# Reshaping a minibinder against a DUF1499 protein

The target is a DUF1499 domain-containing protein.

Target sequence: MKKLILTICATLALTACSNGAYTMTDRTSQPCGNKPNCVSTQDERASFQLDPFKLTSNATLDQIEQVALELPGAKVADKKEHYLRVECTSRLFRFVDDLELKIVDGQLLVRSESRVGYSDLGVNRKRAEQLRSLLTEAGFIK

Starting minibinder: PSDEDLDIARYFFILAMKYPDPKEVIKEFKKILKKRKGILSPAVIEILEKDPELKEKFKGYEKEFEDFLEEMRKKINQ

Every structure and outcome below was computed, and none was measured.

## 1. Asp7 and Ile14

Proline in place of Asp7, with tyrosine in place of Ile14, made the starting design a poorer predicted binder. Asp7 had hydrogen-bonded to the target's Ser90 and the backbone of Leu92 and Phe93, while Ile14 had rested on target Phe95. The variant could not be placed reliably. Proline lacks aspartate's carboxylate and tends to disrupt helices, though the tyrosine may also have contributed.

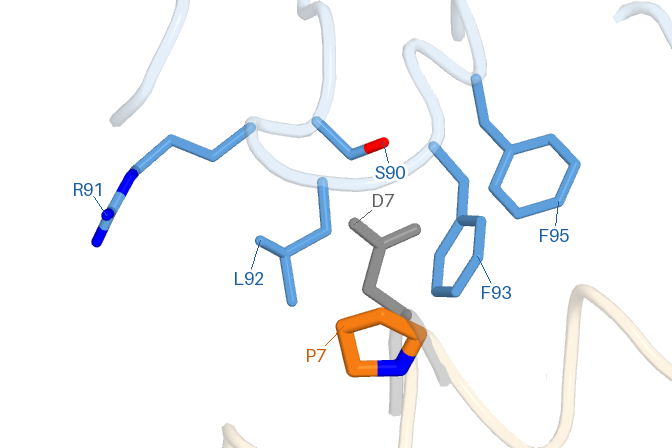
Proline in place of Asp7 near target Ser90, Leu92 and Phe93, with the old side chain gray, the new one orange and target residues blue. Throughout, dashed lines are the polar contacts of just the one model drawn; only those that persist from model to model count as bonds in the text.

## 2. Asp3 and Arg10

With glutamine in place of Asp3 and tyrosine in place of Arg10, computed binding went down sharply. Asp3 had formed a salt bridge with target Lys126. Arg10 had formed another with target Asp97, hydrogen-bonded to Ser114 and lain against Phe95, Asp120 and Leu121. No trustworthy complex emerged, plausibly because neither neutral replacement can sustain a salt bridge.

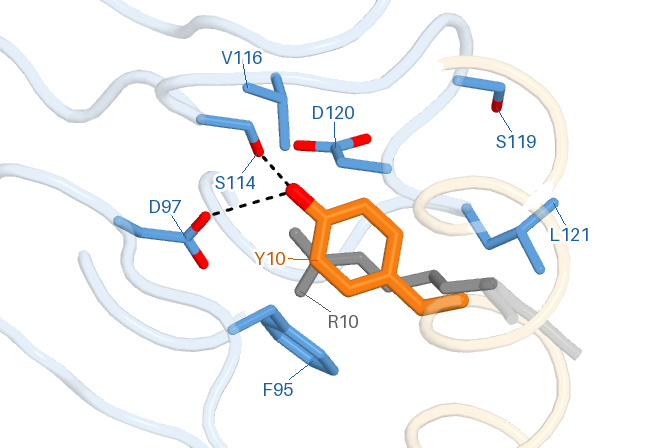
Tyrosine in place of Arg10, among target Phe95, Asp97, Ser114, Asp120 and Leu121.

## 3. Asp3 and Ile8

Putting proline in place of Asp3 and methionine in place of Ile8 was expected to hurt. The original residues had met the target at Lys126 and at the Leu92–Phe93 pair, respectively. The new binding geometry was uncertain, so the cost could have come from the lost charge, a strained helix or altered hydrophobic packing.

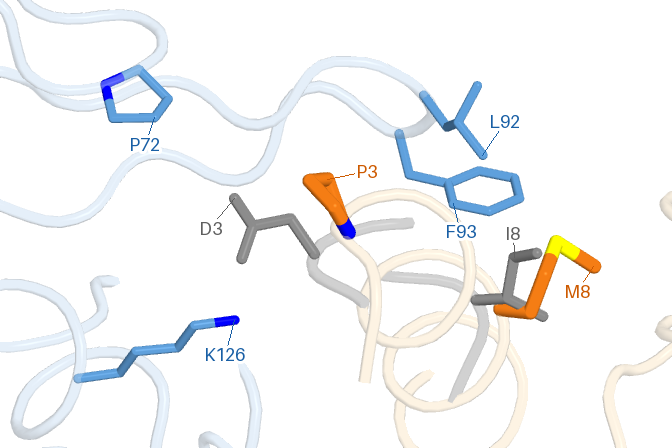
Methionine in place of Ile8 and proline in place of Asp3, overlaid on the earlier pose beside target Pro72, Leu92, Phe93 and Lys126.

## 4. Glu4 and Asp7

Leucine in place of Glu4 and phenylalanine in place of Asp7 gave a much poorer predicted binder, with no dependable placement on the target. Both original residues had touched target Leu92, which might seem to invite hydrophobic partners. But Asp7 had also bonded to that loop's polar backbone, something a phenyl ring cannot reproduce. That loss may explain part of the drop.

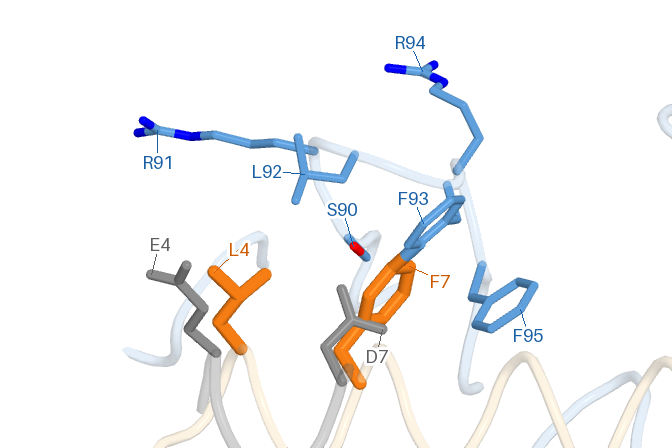
Phenylalanine in place of Asp7 and leucine in place of Glu4, along target Ser90 through Phe95.

## 5. Arg36 and Phe58

Lysine in place of Arg36, together with isoleucine in place of Phe58, left computed binding about level. Arg36 had leaned on target Leu92, whereas Lys36 found no lasting partner on the target, and neither residue at position 58 had one. The arginine's contact appeared dispensable here, and the starting design remained the current lead.

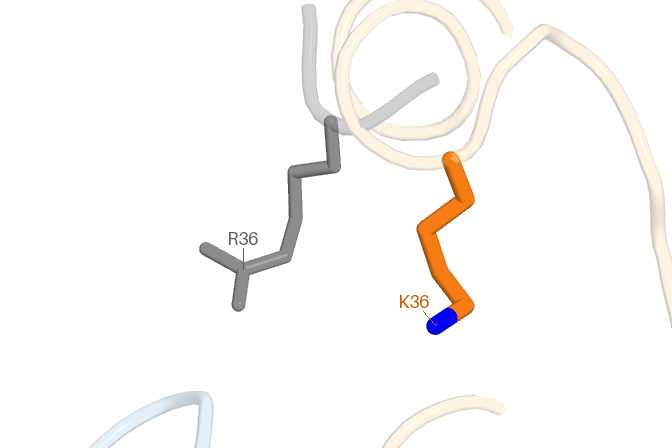
Lysine in place of Arg36, with the old binder overlaid on the new pose and no target residue near enough to draw.

## 6. Glu4

Aspartate in place of Glu4 was expected to enhance affinity greatly. Glutamate had only rested against target Leu92. Aspartate, one methylene shorter, kept that contact and added a salt bridge to target Arg91, suggesting a better-positioned charge. Elsewhere, binder Arg36 gained a hydrogen bond to the Leu92 backbone, while binder Ile47 lost touch with target Leu121. This variant became the current lead.

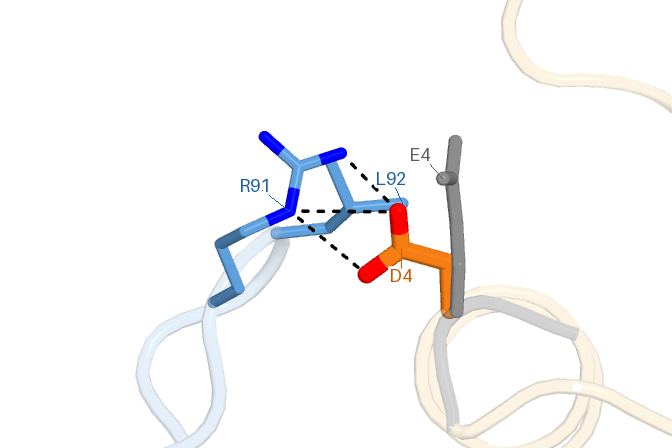
Aspartate in place of Glu4, beside target Arg91 and Leu92.

## 7. Ile14 and Gly38

Computed binding went up with phenylalanine in place of Ile14 and isoleucine in place of Gly38. Ile14 had touched target Phe95 and Gly117, while the new ring met only Phe95. In a binder loop, Ile38 reached target Phe93, where glycine had offered no side chain. Either aromatic pairing or added hydrophobic cover could account for the gain. Both substitutions joined Asp4 in the current lead.

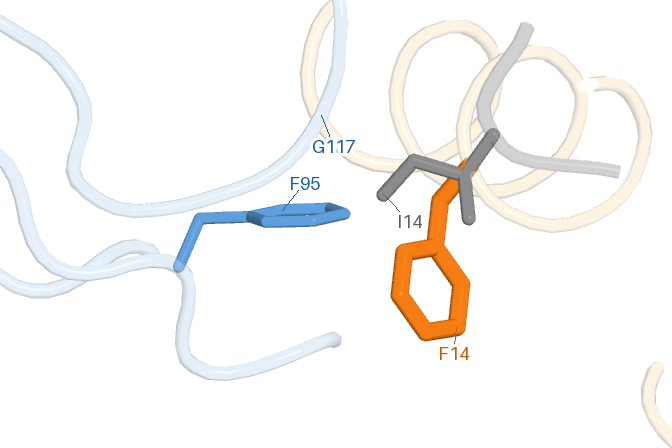
Phenylalanine in place of Ile14, near target Phe95 and Gly117.

## 8. Asp3 and Arg36

Phenylalanine in place of Asp3 and proline in place of Arg36 made little difference to predicted affinity. Phe3 exchanged the salt bridge for broad contact with target Pro72, Val123, Lys126, Arg127 and Gln130. Pro36 gave up arginine's hold on the target's Leu92 backbone and Phe93. Gains and losses may have cancelled, and neither substitution was kept.

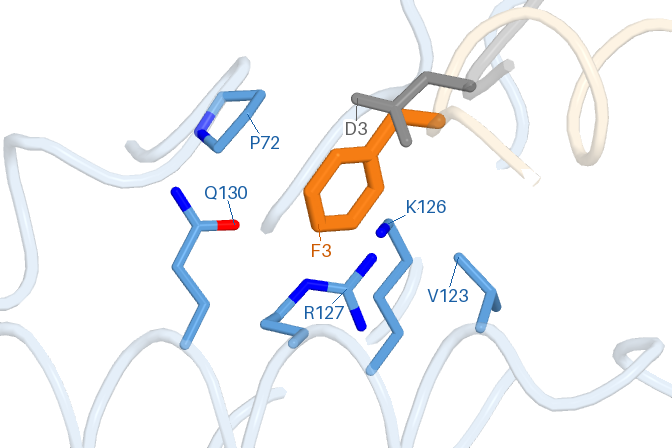
Phenylalanine in place of Asp3, among target Pro72, Val123, Lys126, Arg127 and Gln130.

## 9. Met17

Arginine in place of Met17 was expected neither to help nor to hurt. Methionine had covered target Gly117 and Tyr118, and arginine retained only the tyrosine contact. Its long hydrocarbon stem probably stood in adequately for methionine despite the charged tip. The current lead kept Met17.

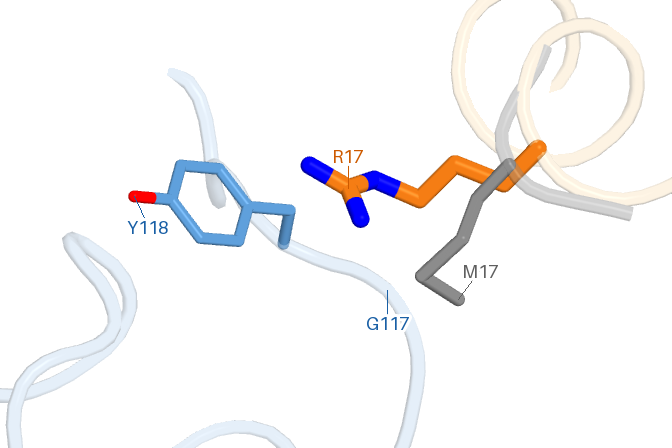
Arginine in place of Met17, next to target Gly117 and Tyr118.

## 10. Asp3 and Phe13

The variant with histidine in place of Asp3 and arginine in place of Phe13 was a poorer predicted binder. His3 touched target Pro72 and Lys126 and hydrogen-bonded to Gln130, but the salt bridge was gone. Arg13 still met target Leu121, although a charged group is a less natural neighbour for leucine than a phenyl ring. Either change could have been responsible.

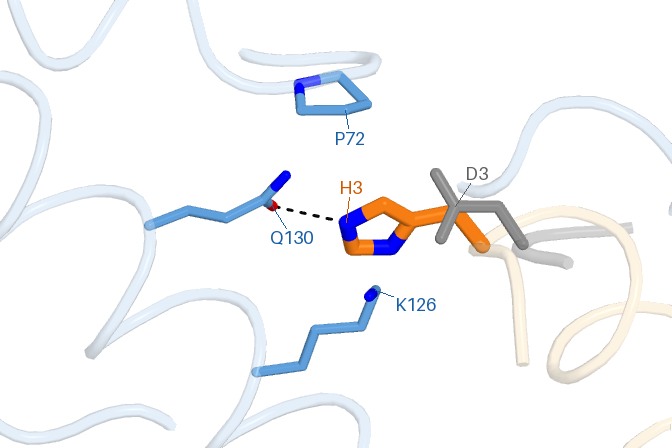
Histidine in place of Asp3, with target Pro72, Lys126 and Gln130.

## 11. Tyr11 and Phe14

Glutamine in place of Tyr11, combined with leucine in place of Phe14, was expected to reduce affinity. Tyr11 had spanned target Phe93 and Phe95, but Gln11 reached only Phe93. Leu14 stayed against Phe95. Removing two rings at once likely left a less complete surface against the target's phenylalanines.

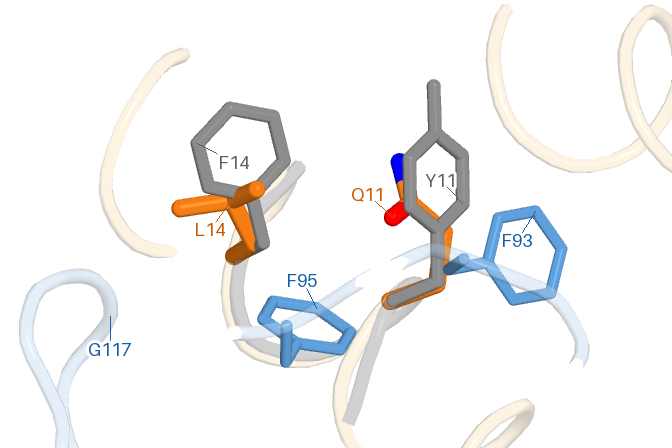
Glutamine in place of Tyr11 and leucine in place of Phe14, near target Phe93, Phe95 and Gly117.

## 12. Glu53

With tyrosine in place of Glu53, computed binding held roughly steady. Glutamate had only grazed target Tyr118, whereas the new ring settled against it. Binder Phe14 also picked up target Val116 and Gly117, and binder Met17 reached target Lys35. The contacts did not explain why this extra packing brought no benefit, and Glu53 stayed.

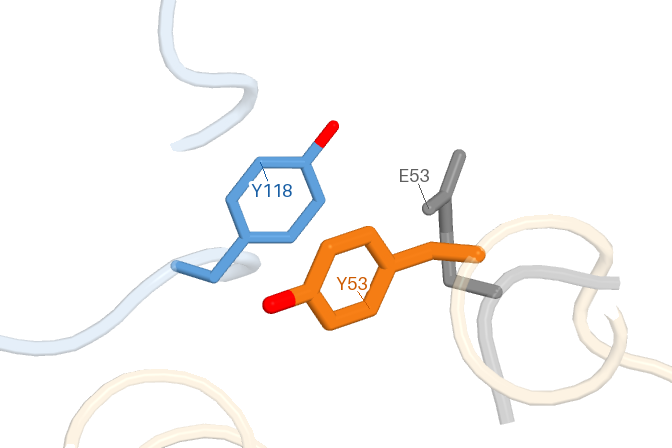
Tyrosine in place of Glu53, beside target Tyr118.

## 13. Asp7 and Tyr11

Arginine in place of Asp7 and isoleucine in place of Tyr11 were expected to hurt badly. Asp7 had hydrogen-bonded to target Ser90 and the backbone of Arg91 through Phe93, while Tyr11 had covered target Phe93 and Phe95. No reliable pose was found. Arginine is a bulky hydrogen-bond donor and probably suited an acceptor's site poorly, though losing the ring may have mattered too.

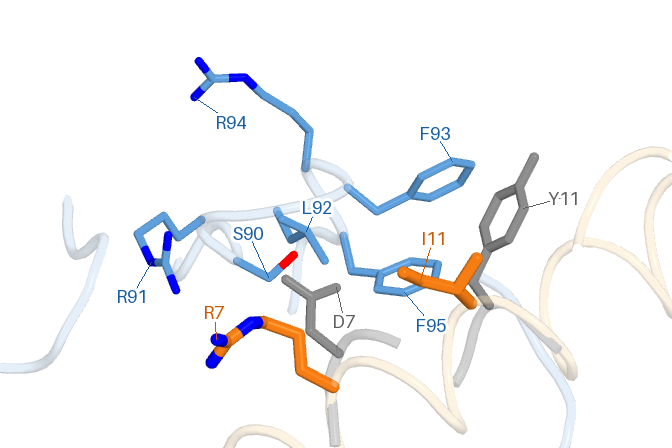
Arginine in place of Asp7 and isoleucine in place of Tyr11, along target Ser90 through Phe95.

## 14. Asp7 and Arg36

Computed binding went down with glutamate in place of Asp7 and lysine in place of Arg36. Both preserved their predecessors' charges and hydrogen bonds, and Glu7 also touched target Phe95. However, binder Ile8 lost target Phe93, and binder Phe14 lost target Phe95. The longer acid may have nudged the helix out of position, although its effect was not separated from the lysine's.

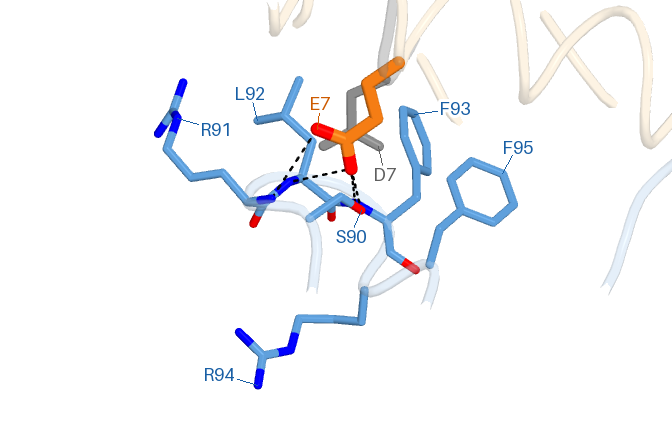
Glutamate in place of Asp7, facing target Ser90 through Phe95.

## 15. Ile32

Tryptophan in place of Ile32 produced a far poorer predicted binder. Isoleucine had touched target Phe93, and tryptophan reached both Phe93 and Leu92. Yet the binder's Ile8, Arg36 and Ile38 all lost contact with Phe93, while its Phe14 gained it. The large indole seemingly disrupted the group of side chains fitted around that ring.

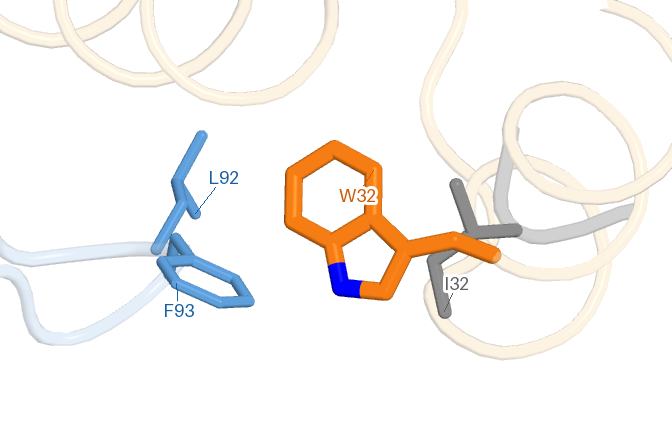
Tryptophan in place of Ile32, next to target Leu92 and Phe93.

## 16. Tyr11 and Met17

Histidine in place of Tyr11 and tyrosine in place of Met17 left predicted affinity essentially unchanged. His11 still spanned target Phe93 and Phe95, and Tyr17 still covered target Gly117 and Tyr118. A smaller flat ring thus appeared able to do tyrosine's job at position 11. Neither substitution was carried forward.

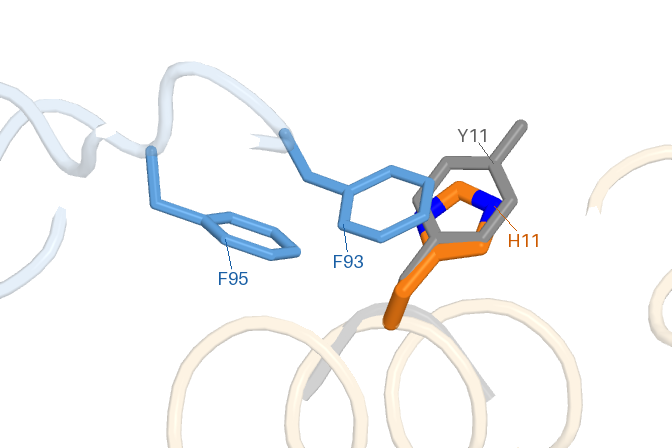
Histidine in place of Tyr11, with target Phe93 and Phe95.

## 17. Ile32 and Arg36

Leucine in place of both Ile32 and Arg36 was expected to reduce affinity. Each leucine kept contact with target Phe93, but Leu36 could not supply arginine's hydrogen bond to the target's Leu92 backbone. Binder Ile38 also slipped off Phe93. Since variant 8 had lost the same hydrogen bond at no net cost, altered packing may have played a part.

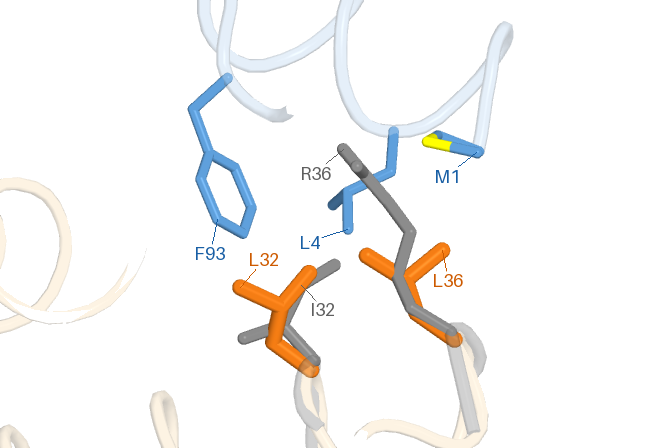
Leucine in place of Arg36 and Ile32, with the old binder overlaid on the new pose near target Met1, Leu4 and Phe93.

## 18. Asp4 and Phe13

Glutamate in place of Asp4, with leucine in place of Phe13, gave a comparable predicted binder. Leu13 preserved the nonpolar contact with target Leu121. Glu4 touched target Leu92 and, unlike in the starting design, formed the salt bridge to Arg91. This suggested that making the bridge mattered more than which acid made it. The current lead was unchanged.

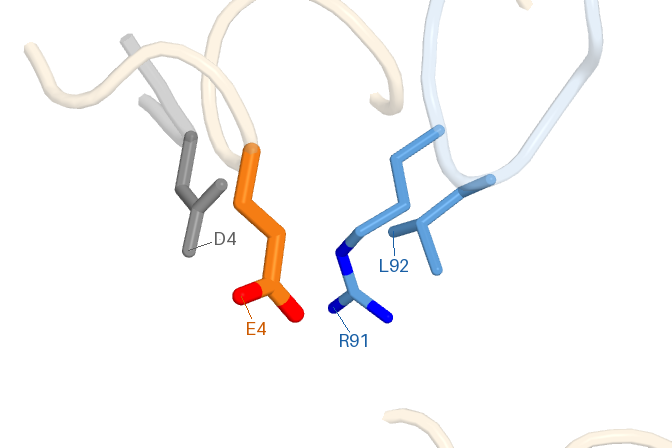
Glutamate in place of Asp4, beside target Arg91 and Leu92.

## 19. Asp7

Methionine in place of Asp7 sent computed binding steeply down. Met7 touched target Ser90 and Val123 but made none of aspartate's hydrogen bonds to Ser90 or the adjoining loop backbone. Binder Arg36 and Ile38 also came away from target Phe93. As a lone substitution, this was the clearest sign that position 7 needed its polar contacts.

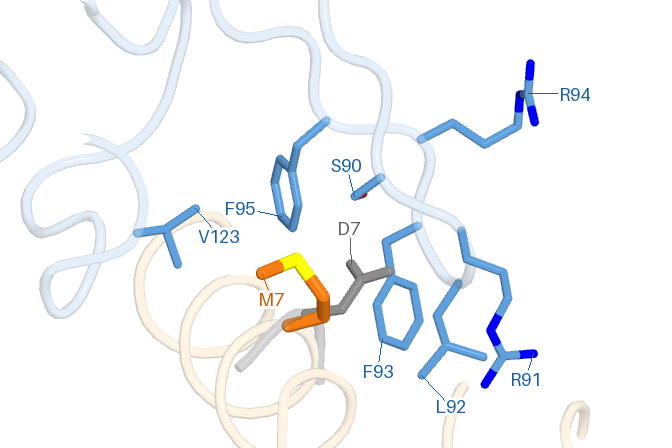
Methionine in place of Asp7, near target Ser90 through Phe95 and Val123.

## What the predictions favored

The best design overall was variant 7, a far better predicted binder than the start. It carried aspartate in place of Glu4, phenylalanine in place of Ile14 and isoleucine in place of Gly38.

Final sequence: PSDDDLDIARYFFFLAMKYPDPKEVIKEFKKILKKRKIILSPAVIEILEKDPELKEKFKGYEKEFEDFLEEMRKKINQ

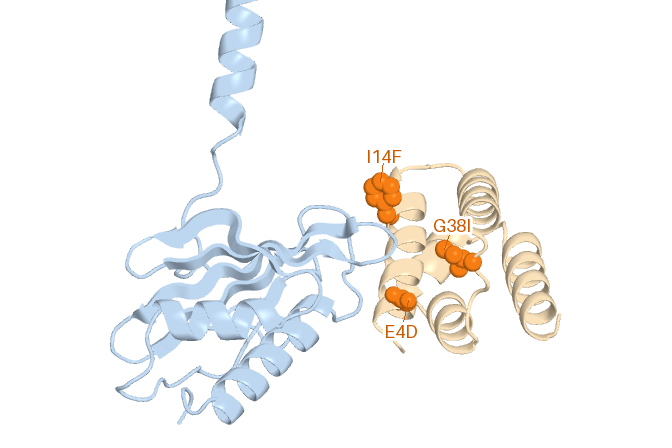
The final complex, with the target pale blue, the binder pale orange and side chains that differ from the start as orange spheres.

The predictions favored well-placed charges on the binder's first helix. Position 7 called for aspartate, bonded to target Ser90 and the Arg91–Phe93 backbone, and every variant replacing it fared worse. Position 4 suited an acid able to pair with target Arg91. Binder Arg10, bridging to target Asp97, also looked worth keeping, though it was only changed alongside Asp3.

Around these anchors, the predictions favored close hydrophobic cover for target Phe93 and Phe95, supplied in the best design by rings at binder positions 11 and 14 and isoleucines at 8, 32 and 38. A nonpolar residue at 13 suited target Leu121, while binder positions 17 and 53 were more permissive.

The changes to avoid, by these predictions, were replacing Asp7, crowding position 32 with a bulky ring, stripping both rings from 11 and 14, and probably putting proline in the first helix. Extra contact was of little value when it disturbed the packing around target Phe93.